# A minibinder on the helical face of a Methyloceanibacter HPt domain

The surface covered by the binder lay across several helices and an adjoining loop of an HPt domain-containing protein from Methyloceanibacter. Leucine, valine and aromatic side chains shared it with polar and acidic groups.

Target sequence: MGGEQARRVGTVETHADAERPEAPVDMAHLARYTLGDAALEREVLELFCTQSVTYLEQLRAATSHKDWCHAAHSLKGSARAVGAWRMARAAEYIEALREDIPPEVRAAQIGELETSLQEATAFVANLVGDRGP

Starting minibinder, 69 residues: SLAERRLRRNVPTARRLARKHPAIVRRRGVPDPPKDARRFHRLLRGILPEAFQVVAAEDGIDLAALDQD

Backbone model:
């Protein structure tokens, strides 16, 4: 019984990333957890954006490795929950950084994470803004 | 404190959402409400872990059970 695993990411072809960027939020994933309730999806996504900004602020303000790891872990968990896979990967990378990484490398990695959050936030704003019911 | 204020703001939202899901998504004879509720509760915990902990204590949500499936 060598069938596909249940946790395998959707098997859509993704061989041309430069041609079609990955969506900032995997709405098929989110629908599995909200069971397709659009009003719930919007509310969850708005919470995700608000909380992710808070966690990013905590990451930037971290003065200990413990606080750094905690903030990165929170960002990773939030992103995985809603299916923001690019952001989750960036947060996971940041969580794994060693304590002795030069400050400029840390700043560059925070920048990459911030970019992914901005993309997800813009995506969510399009979904809940002028789209109406 | 800032942390206490954040928690106070987030708990009402987490409470409303945690109680809303089982009533909204039920389809006759298809979903398994405990599994569906656990799935949605894991989503909420991912986003608002501290506020969800408060709600889980209030509502008797078994946090260990959320991690079992």
């Amino acid at each position: 019984m060598g069938g596909e695993q249940a946790r395998r990411v959707g098997t859509v072809e993704t061989h041309a990333d430069a041609e079609r960027p990955e969506a900032p939020v995997d709405m098929a994933h989110l629908a599995r957890y909200t069971l397709g309730d659009a009003a719930l999806e919007r509310e969850v996504l708005e919470l995700f954006c608000t909380q992710s900004v808070t966690y990013l602020e905590q990451l930037r303000a971290a003065t200990s490795h413990k606080d750094w790891c905690h903030a990165a872990h929170s960002l990773k968990g939030s992103a995985r929950a809603v299916g923001a896979w690019r952001m989750a990967r960036a947060a996971e990378y940041i969580e794994a950084l060693r304590e002795d990484i030069p400050p400029e490398v840390r700043a560059a990695q925070i920048g990459e994470l911030e970019t992914s959050l901005q993309e997800a936030t813009a995506f969510v704003a399009n979904l809940v803004g002028d789209r109406g019911p | 404190s800032l942390a206490e204020r954040r928690l106070r703001r987030n708990v009402p939202t987490a409470r409303r959402l945690a109680r809303k899901h089982p009533a909204i998504v039920r389809r006759r004879g298809v979903p398994d409400p405990p599994k569906d509720a656990r799935r949605f509760h894991r989503l909420l915990r991912g986003i608002l872990p501290e506020a969800f902990q408060v709600v889980a204590a209030e509502d008797g949500i078994d946090l260990a059970a959320l991690d079992q499936d």

All structures were computed rather than measured, as was every judgement of whether a replacement strengthened, weakened or preserved binding. Each step began from the best design so far, called the working design, and was compared with it.

## The binder's first two helices

In the starting model, binder helix 2 laid Phe40, Leu43 and Ile47 across a largely nonpolar patch that included target Tyr33, Leu40, Val44, Leu47, Ala81 and Val82. Helix 1 ran alongside, reaching from target Thr54 past Glu43 to the loop residue Leu35.

In the first step, L17Y/R39E/L48A yielded a binder predicted to grip the target far less firmly than the starting design, which was retained. Binder Leu17 had rested against target Glu43, Arg39 against target Tyr33, and Leu48, just beyond helix 2, against target Leu47 and Gln51. The variant could not be placed reliably on the target. Added bulk, reversed charge and lost nonpolar surface were all plausible causes, but they could not be separated.

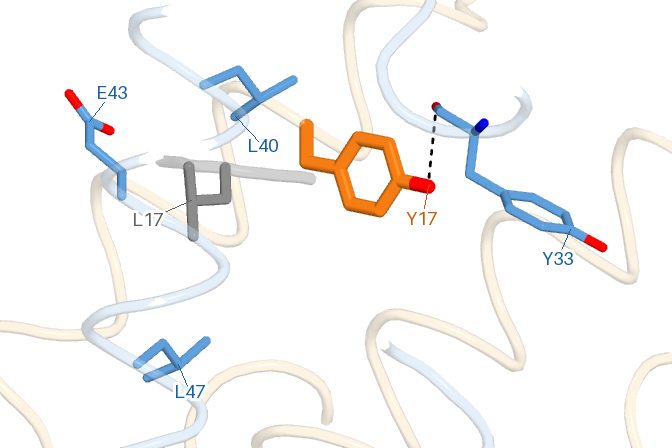
L17Y is shown with target Tyr33, Leu40, Glu43 and Leu47, with the old side chain gray, the new one orange and target residues blue. These views use one predicted model apiece and draw its polar contacts as dashes; the text goes by what most predictions agree on, which may be fewer bonds.

With R19A, recognition of the target was expected to continue essentially unaltered. Neither arginine nor alanine at this helix 1 position kept up a contact with the target, which probably made the charge dispensable. The replacement was not adopted at this step.

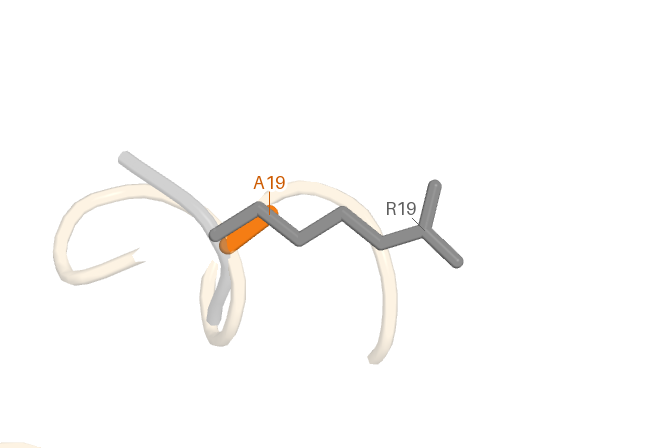
R19A is shown with no target residue close enough to be drawn.

R39K/L43P/L48H made the binder far inferior to the working design in predicted binding and was discarded. Binder Leu43 had sat among target Leu30, Tyr33, Val44, Ala81 and Val82, flanked by the contacts of binder Arg39 and Leu48. No dependable arrangement emerged for the variant. Proline lacks the amide hydrogen needed within a helix and may have distorted helix 2, although the other replacements could have contributed.

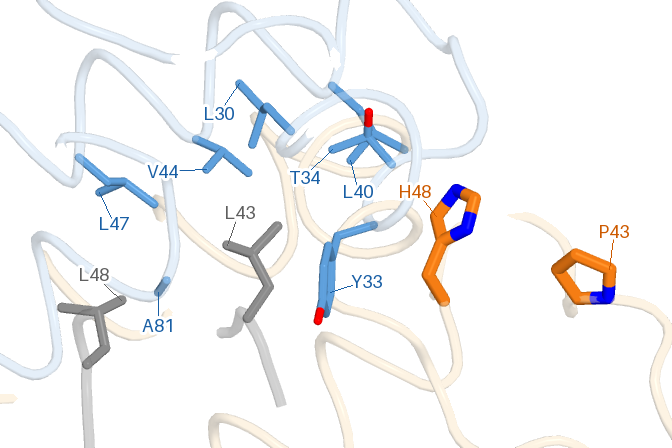
L43P and L48H are laid onto the earlier design's pose beside target Leu30, Tyr33, Thr34, Leu40, Val44, Leu47 and Ala81.

## Around the target's loop and acidic rim

R19A/H21Q/R28Q, all in helix 1, yielded a binder modelled to hold the target more firmly, and it became the working design. Binder His21 had leaned on target Leu35, whereas Gln21 only grazed target Asp37. Positions 19 and 28 had no lasting contact before or after. Nearby, binder Lys20 gained a salt bridge to target Glu43, and binder Pro22 met target Leu35 and Leu40. Binder Thr13 left target Leu47, and the backbone hydrogen bond between binder Gly46 and target Ser78 disappeared. The gain may have reflected a resettling of helix 1, but no single replacement could be credited.

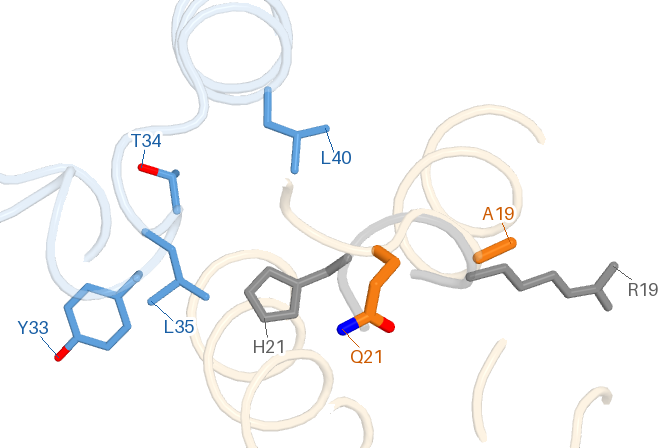
H21Q and R19A are shown with target Tyr33, Thr34, Leu35 and Leu40.

With R16K/L44R, recognition was predicted to deteriorate sharply, and the pair was dropped. Binder Arg16 in helix 1 had lightly contacted target Glu43, and binder Leu44 in helix 2 had brushed target Val44. The variant had no well-defined placement. Since lysine preserved the charge at position 16, a new charge beside the nonpolar patch seemed the likelier cause, though it was not tested alone.

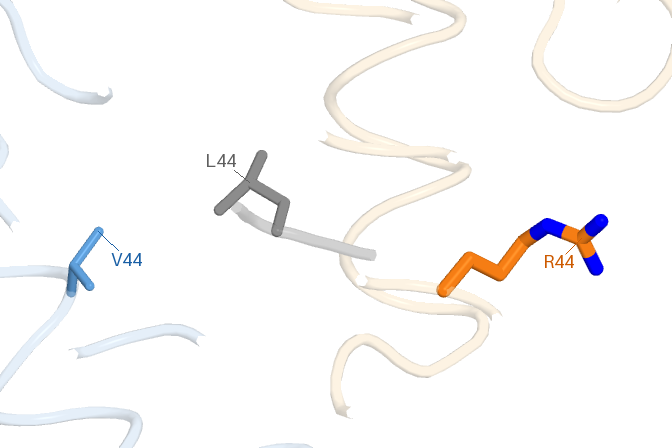
L44R is laid onto the earlier design's pose beside target Val44.

A23N left the binder far inferior to the working design in computed binding, so alanine stayed. The backbone of binder Ala23, in helix 1, had formed a hydrogen bond to target Asp37, whereas Asn23 held no contact. Binder Arg6 also lost its packing against target Thr54, as did binder Phe40 against target Thr34. Asparagine, larger and less suited to a helix, may have disturbed the close approach to the loop and shifted the whole binder.

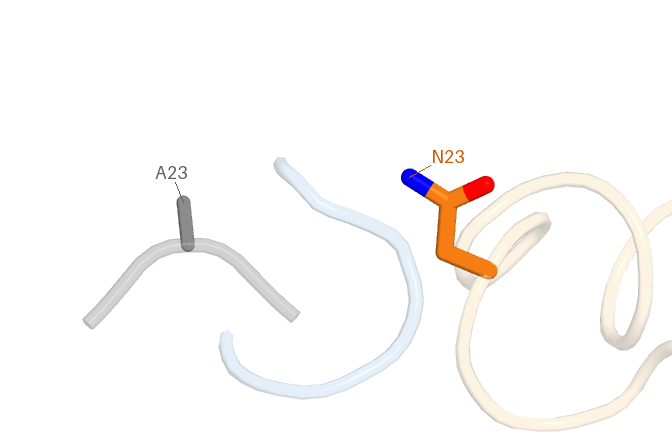
A23N is shown with the old binder laid onto the new pose and no target residue within drawing range.

R6I/V25A yielded a binder predicted to grip more firmly, and both helix 1 replacements were carried forward. Binder Arg6 had lain against target Thr54 and hydrogen-bonded to it, while Ile6 merely skimmed target Gln51 and Thr54. Binder Val25 had grazed target Leu35 and Gly36, and Ala25 reached only Leu35. Elsewhere, binder Thr13 regained target Leu47, and binder Gln21 met target Leu40 and hydrogen-bonded to the backbone of target Tyr33. Binder Pro22 and Asp36 gave up their packing around the loop. The benefit therefore seemed indirect, and could have come from either replacement.

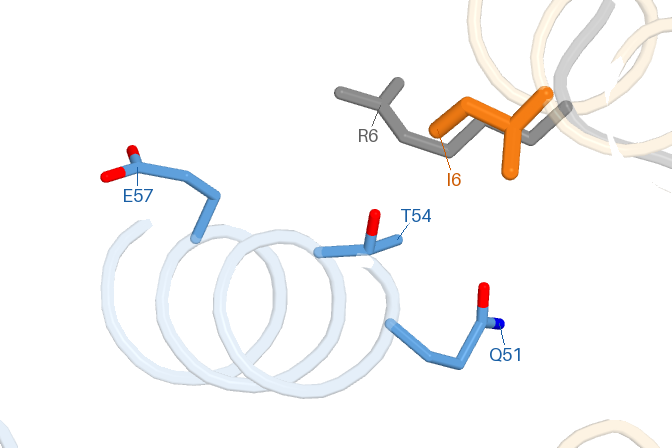
R6I is shown with target Gln51, Thr54 and Glu57.

## Binder helices 2 and 3

With P49W, recognition was expected to deteriorate greatly, and proline was kept. Binder Pro49, at the start of helix 3, had made glancing contact with target Tyr55, whereas Trp49 found no consistent partner. The large indole may not have fitted, or proline's rigidity may have shaped the turn out of helix 2.

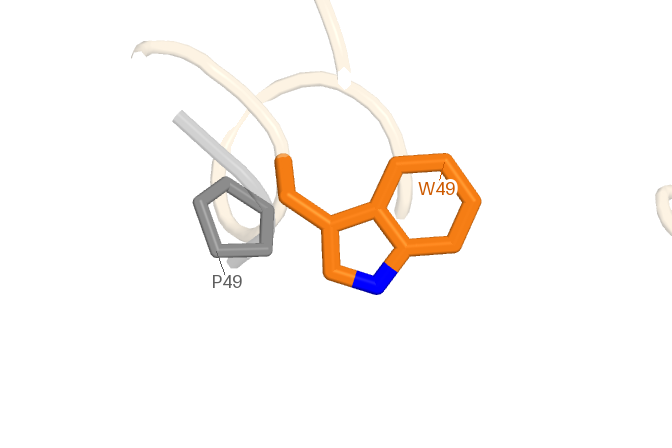
P49W is shown with the old binder laid onto the new pose and no target residue near enough to appear.

L44K/I47V made the binder far inferior to the working design in modelled binding and was set aside. Binder Leu44 had lightly touched target Leu47. Binder Ile47 had nestled against target Leu47 and Val82, with its backbone hydrogen-bonded to target Tyr55. The variant's position on the target was uncertain. Valine's shorter reach may have mattered, as may the positive charge at position 44, a feature shared with the earlier L44R variant.

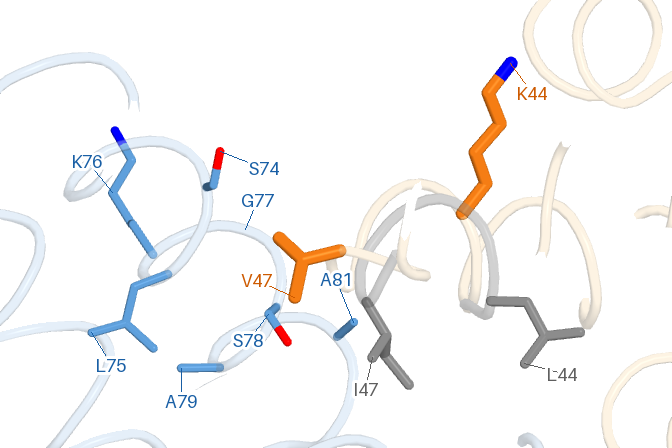
I47V and L44K are laid onto the earlier design's pose near target residues including Ser74, Gly77, Ser78 and Ala81.

H41Y yielded a binder computed to hold the target more firmly, and it became the working design. Neither histidine nor tyrosine at this helix 2 position engaged the target persistently. Binder Ile47, however, exchanged its contact with target Val82 for contacts with target Phe48 and Ala81. Tyrosine may have adjusted how the helix sat, but no direct contact explained the gain.

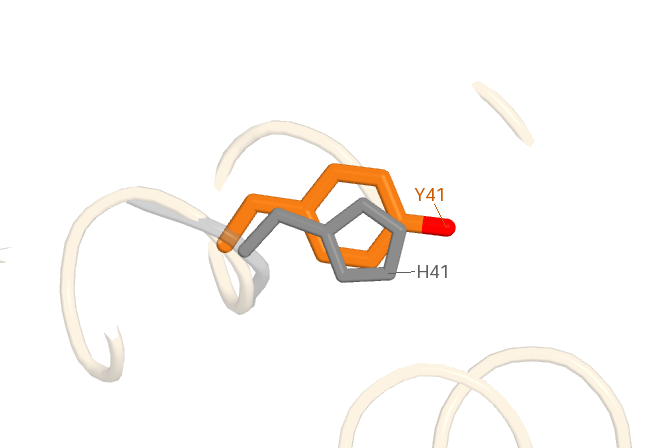
H41Y is shown with no target residue close enough to be drawn.

With V55I, recognition was predicted to deteriorate, and valine remained. Position 55, in binder helix 3, had no regular target contact with either side chain. Binder Leu17 gained target Leu40 and Val44, and binder Val30 gained target Leu35. Meanwhile binder Gln21 lost its hydrogen bond and packing, and binder Phe40 lost target Tyr33. This exchange suggested an altered fit without clearly accounting for the decline.

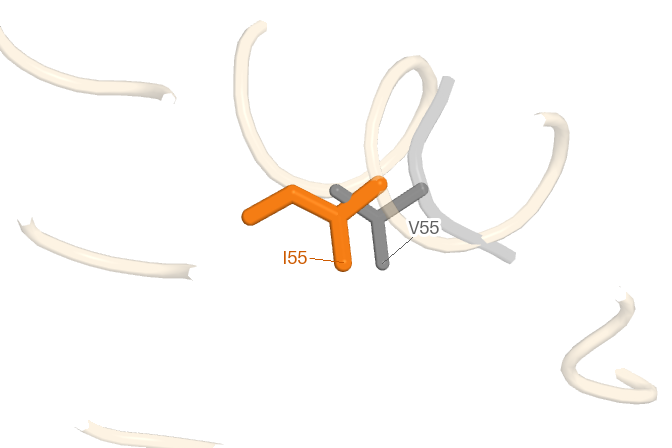
V55I is shown with no target residue within drawing range.

L43E made the binder far inferior in predicted binding and was rejected. In the working design, binder Leu43 lay against target Tyr33, Val44 and Ala81. Glu43 kept Tyr33 and hydrogen-bonded to target His29, but lost the two aliphatic partners. Although binder Leu44 picked up target Val44, binder Asn10, Thr13 and Gln21 lost interactions with target Gln51, Leu47 and Tyr33, respectively. The new hydrogen bond probably could not repay the cost of bringing a carboxylate to a nonpolar site.

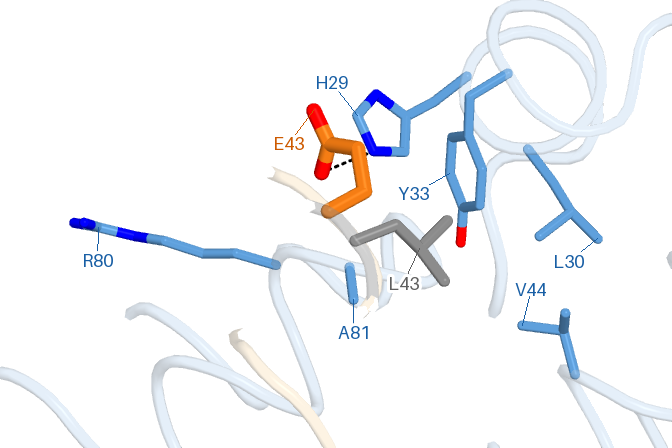
L43E is shown with target His29, Leu30, Tyr33, Val44, Arg80 and Ala81.

## Binder helix 1 and the outer positions

R26E yielded a binder expected to grip about as firmly as the working design, which stayed unchanged. Neither side chain at this helix 1 position maintained a target contact, which was presumably why even a charge reversal was tolerated.

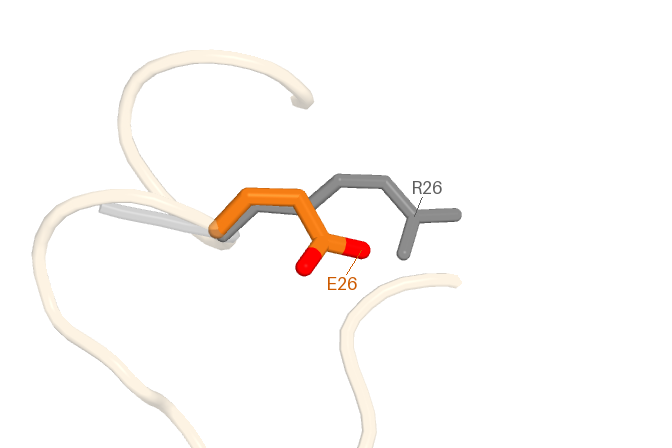
R26E is shown with no target residue near enough to appear.

With F52M/V55I, recognition was predicted to continue much as before, and the pair was not adopted. Both helix 3 positions remained without lasting target contacts. Binder Gln21 and Phe40 lost the same interactions as with V55I alone, so those losses did not by themselves dictate a decline. Binder Val30 again met target Leu35, and binder Leu43 now added target Leu30 and Val82. Methionine may have compensated for the larger isoleucine within the binder.

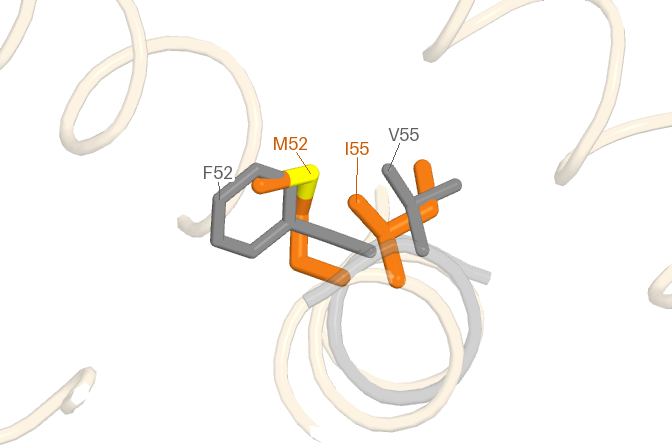
F52M and V55I are shown with no target residue close enough to be drawn.

I6R/F52M/A65E left the binder roughly on par with the working design in computed binding and was not carried forward. The restored binder Arg6 rested on target Thr54, which Ile6 had only grazed, while position 52 and position 65 in helix 4 stayed out of regular contact. Binder Lys20 and Val30 gained packing against target Glu43 and Leu35, respectively, but binder Gln21 lost its hydrogen bond and binder Ile47 lost target Ala81. In this company, isoleucine at position 6 appeared dispensable.

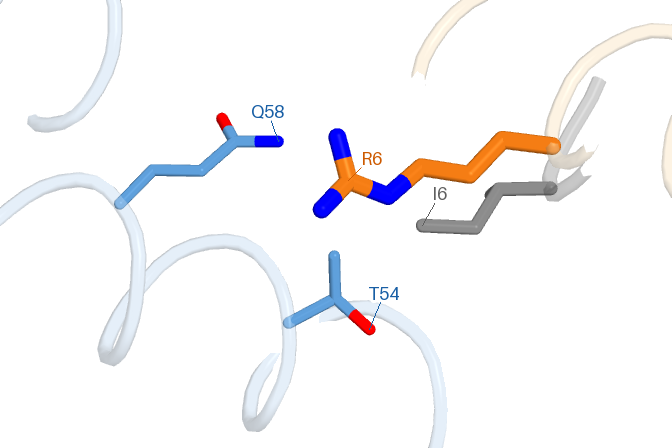
I6R is shown with target Thr54 and Gln58.

L17H/Q21M/E50H yielded a binder predicted to grip far less firmly, and it was discarded. Binder Leu17 had lain against target Glu43, whereas His17 met target Leu47. Binder Met21, lacking glutamine's side-chain amide, lost the hydrogen bond to the backbone of target Tyr33 and only brushed target Leu40. In helix 3, binder His50 turned a faint contact with target His70 into packing and a hydrogen bond. The start of helix 1 gained contacts at target Thr54 and Gln58, but binder Thr13 and Ile24 lost target Leu47 and Leu35, and the salt bridge from binder Arg16 to target Glu43 broke. Together, the replacements seemed to have shifted helix 1 at a cost the new contacts did not cover.

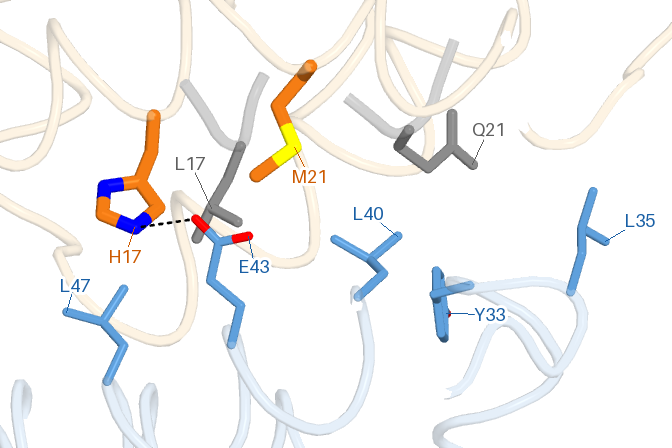
L17H and Q21M are shown with target Tyr33, Leu35, Leu40, Glu43 and Leu47.

## The interface as a whole

The best design overall carried R6I/R19A/H21Q/V25A/R28Q/H41Y. It was predicted to bind far better than the starting design, and its interface was modelled with confidence.

Final sequence: SLAERILRRNVPTARRLAAKQPAIARRQGVPDPPKDARRFYRLLRGILPEAFQVVAAEDGIDLAALDQD

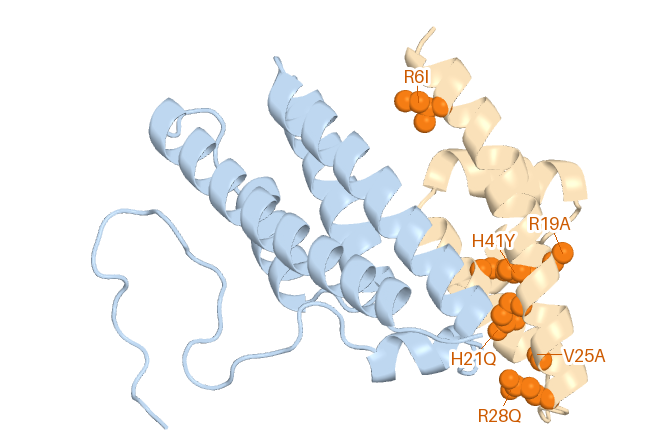
The whole final complex is shown with the target pale blue, the binder pale orange and the side chains that differ from the start as orange spheres.

The predictions favored nonpolar side chains along an intact helix 2 and just beyond it. Binder Phe40, Leu43, Ile47 and Leu48 covered target Tyr33, Leu40, Val44, Leu47, Phe48 and Ala81, while the backbones of binder Gly46 and Ile47 hydrogen-bonded to target Ser78 and Tyr55.

Along helix 1 they favored mixed chemistry. Basic Arg16 and Lys20 paired with target Glu43, and Thr13, Leu17 and Ile24 supplied packing. The amides of binder Asn10, Gln21 and Gln28 bonded to target Gln51 and the backbones of target Tyr33 and Leu35, respectively. Binder Ala23, Tyr41 and Pro49 were each preferred to the one alternative examined, whereas positions 19 and 26 tolerated changes in charge.

The predictions argued against glutamate at binder position 43, asparagine at 23 and tryptophan at 49. Less certainly, because they came with other replacements, proline at 43, a positive charge at 44 and the loss of leucine at 17 or 48 were also disfavored.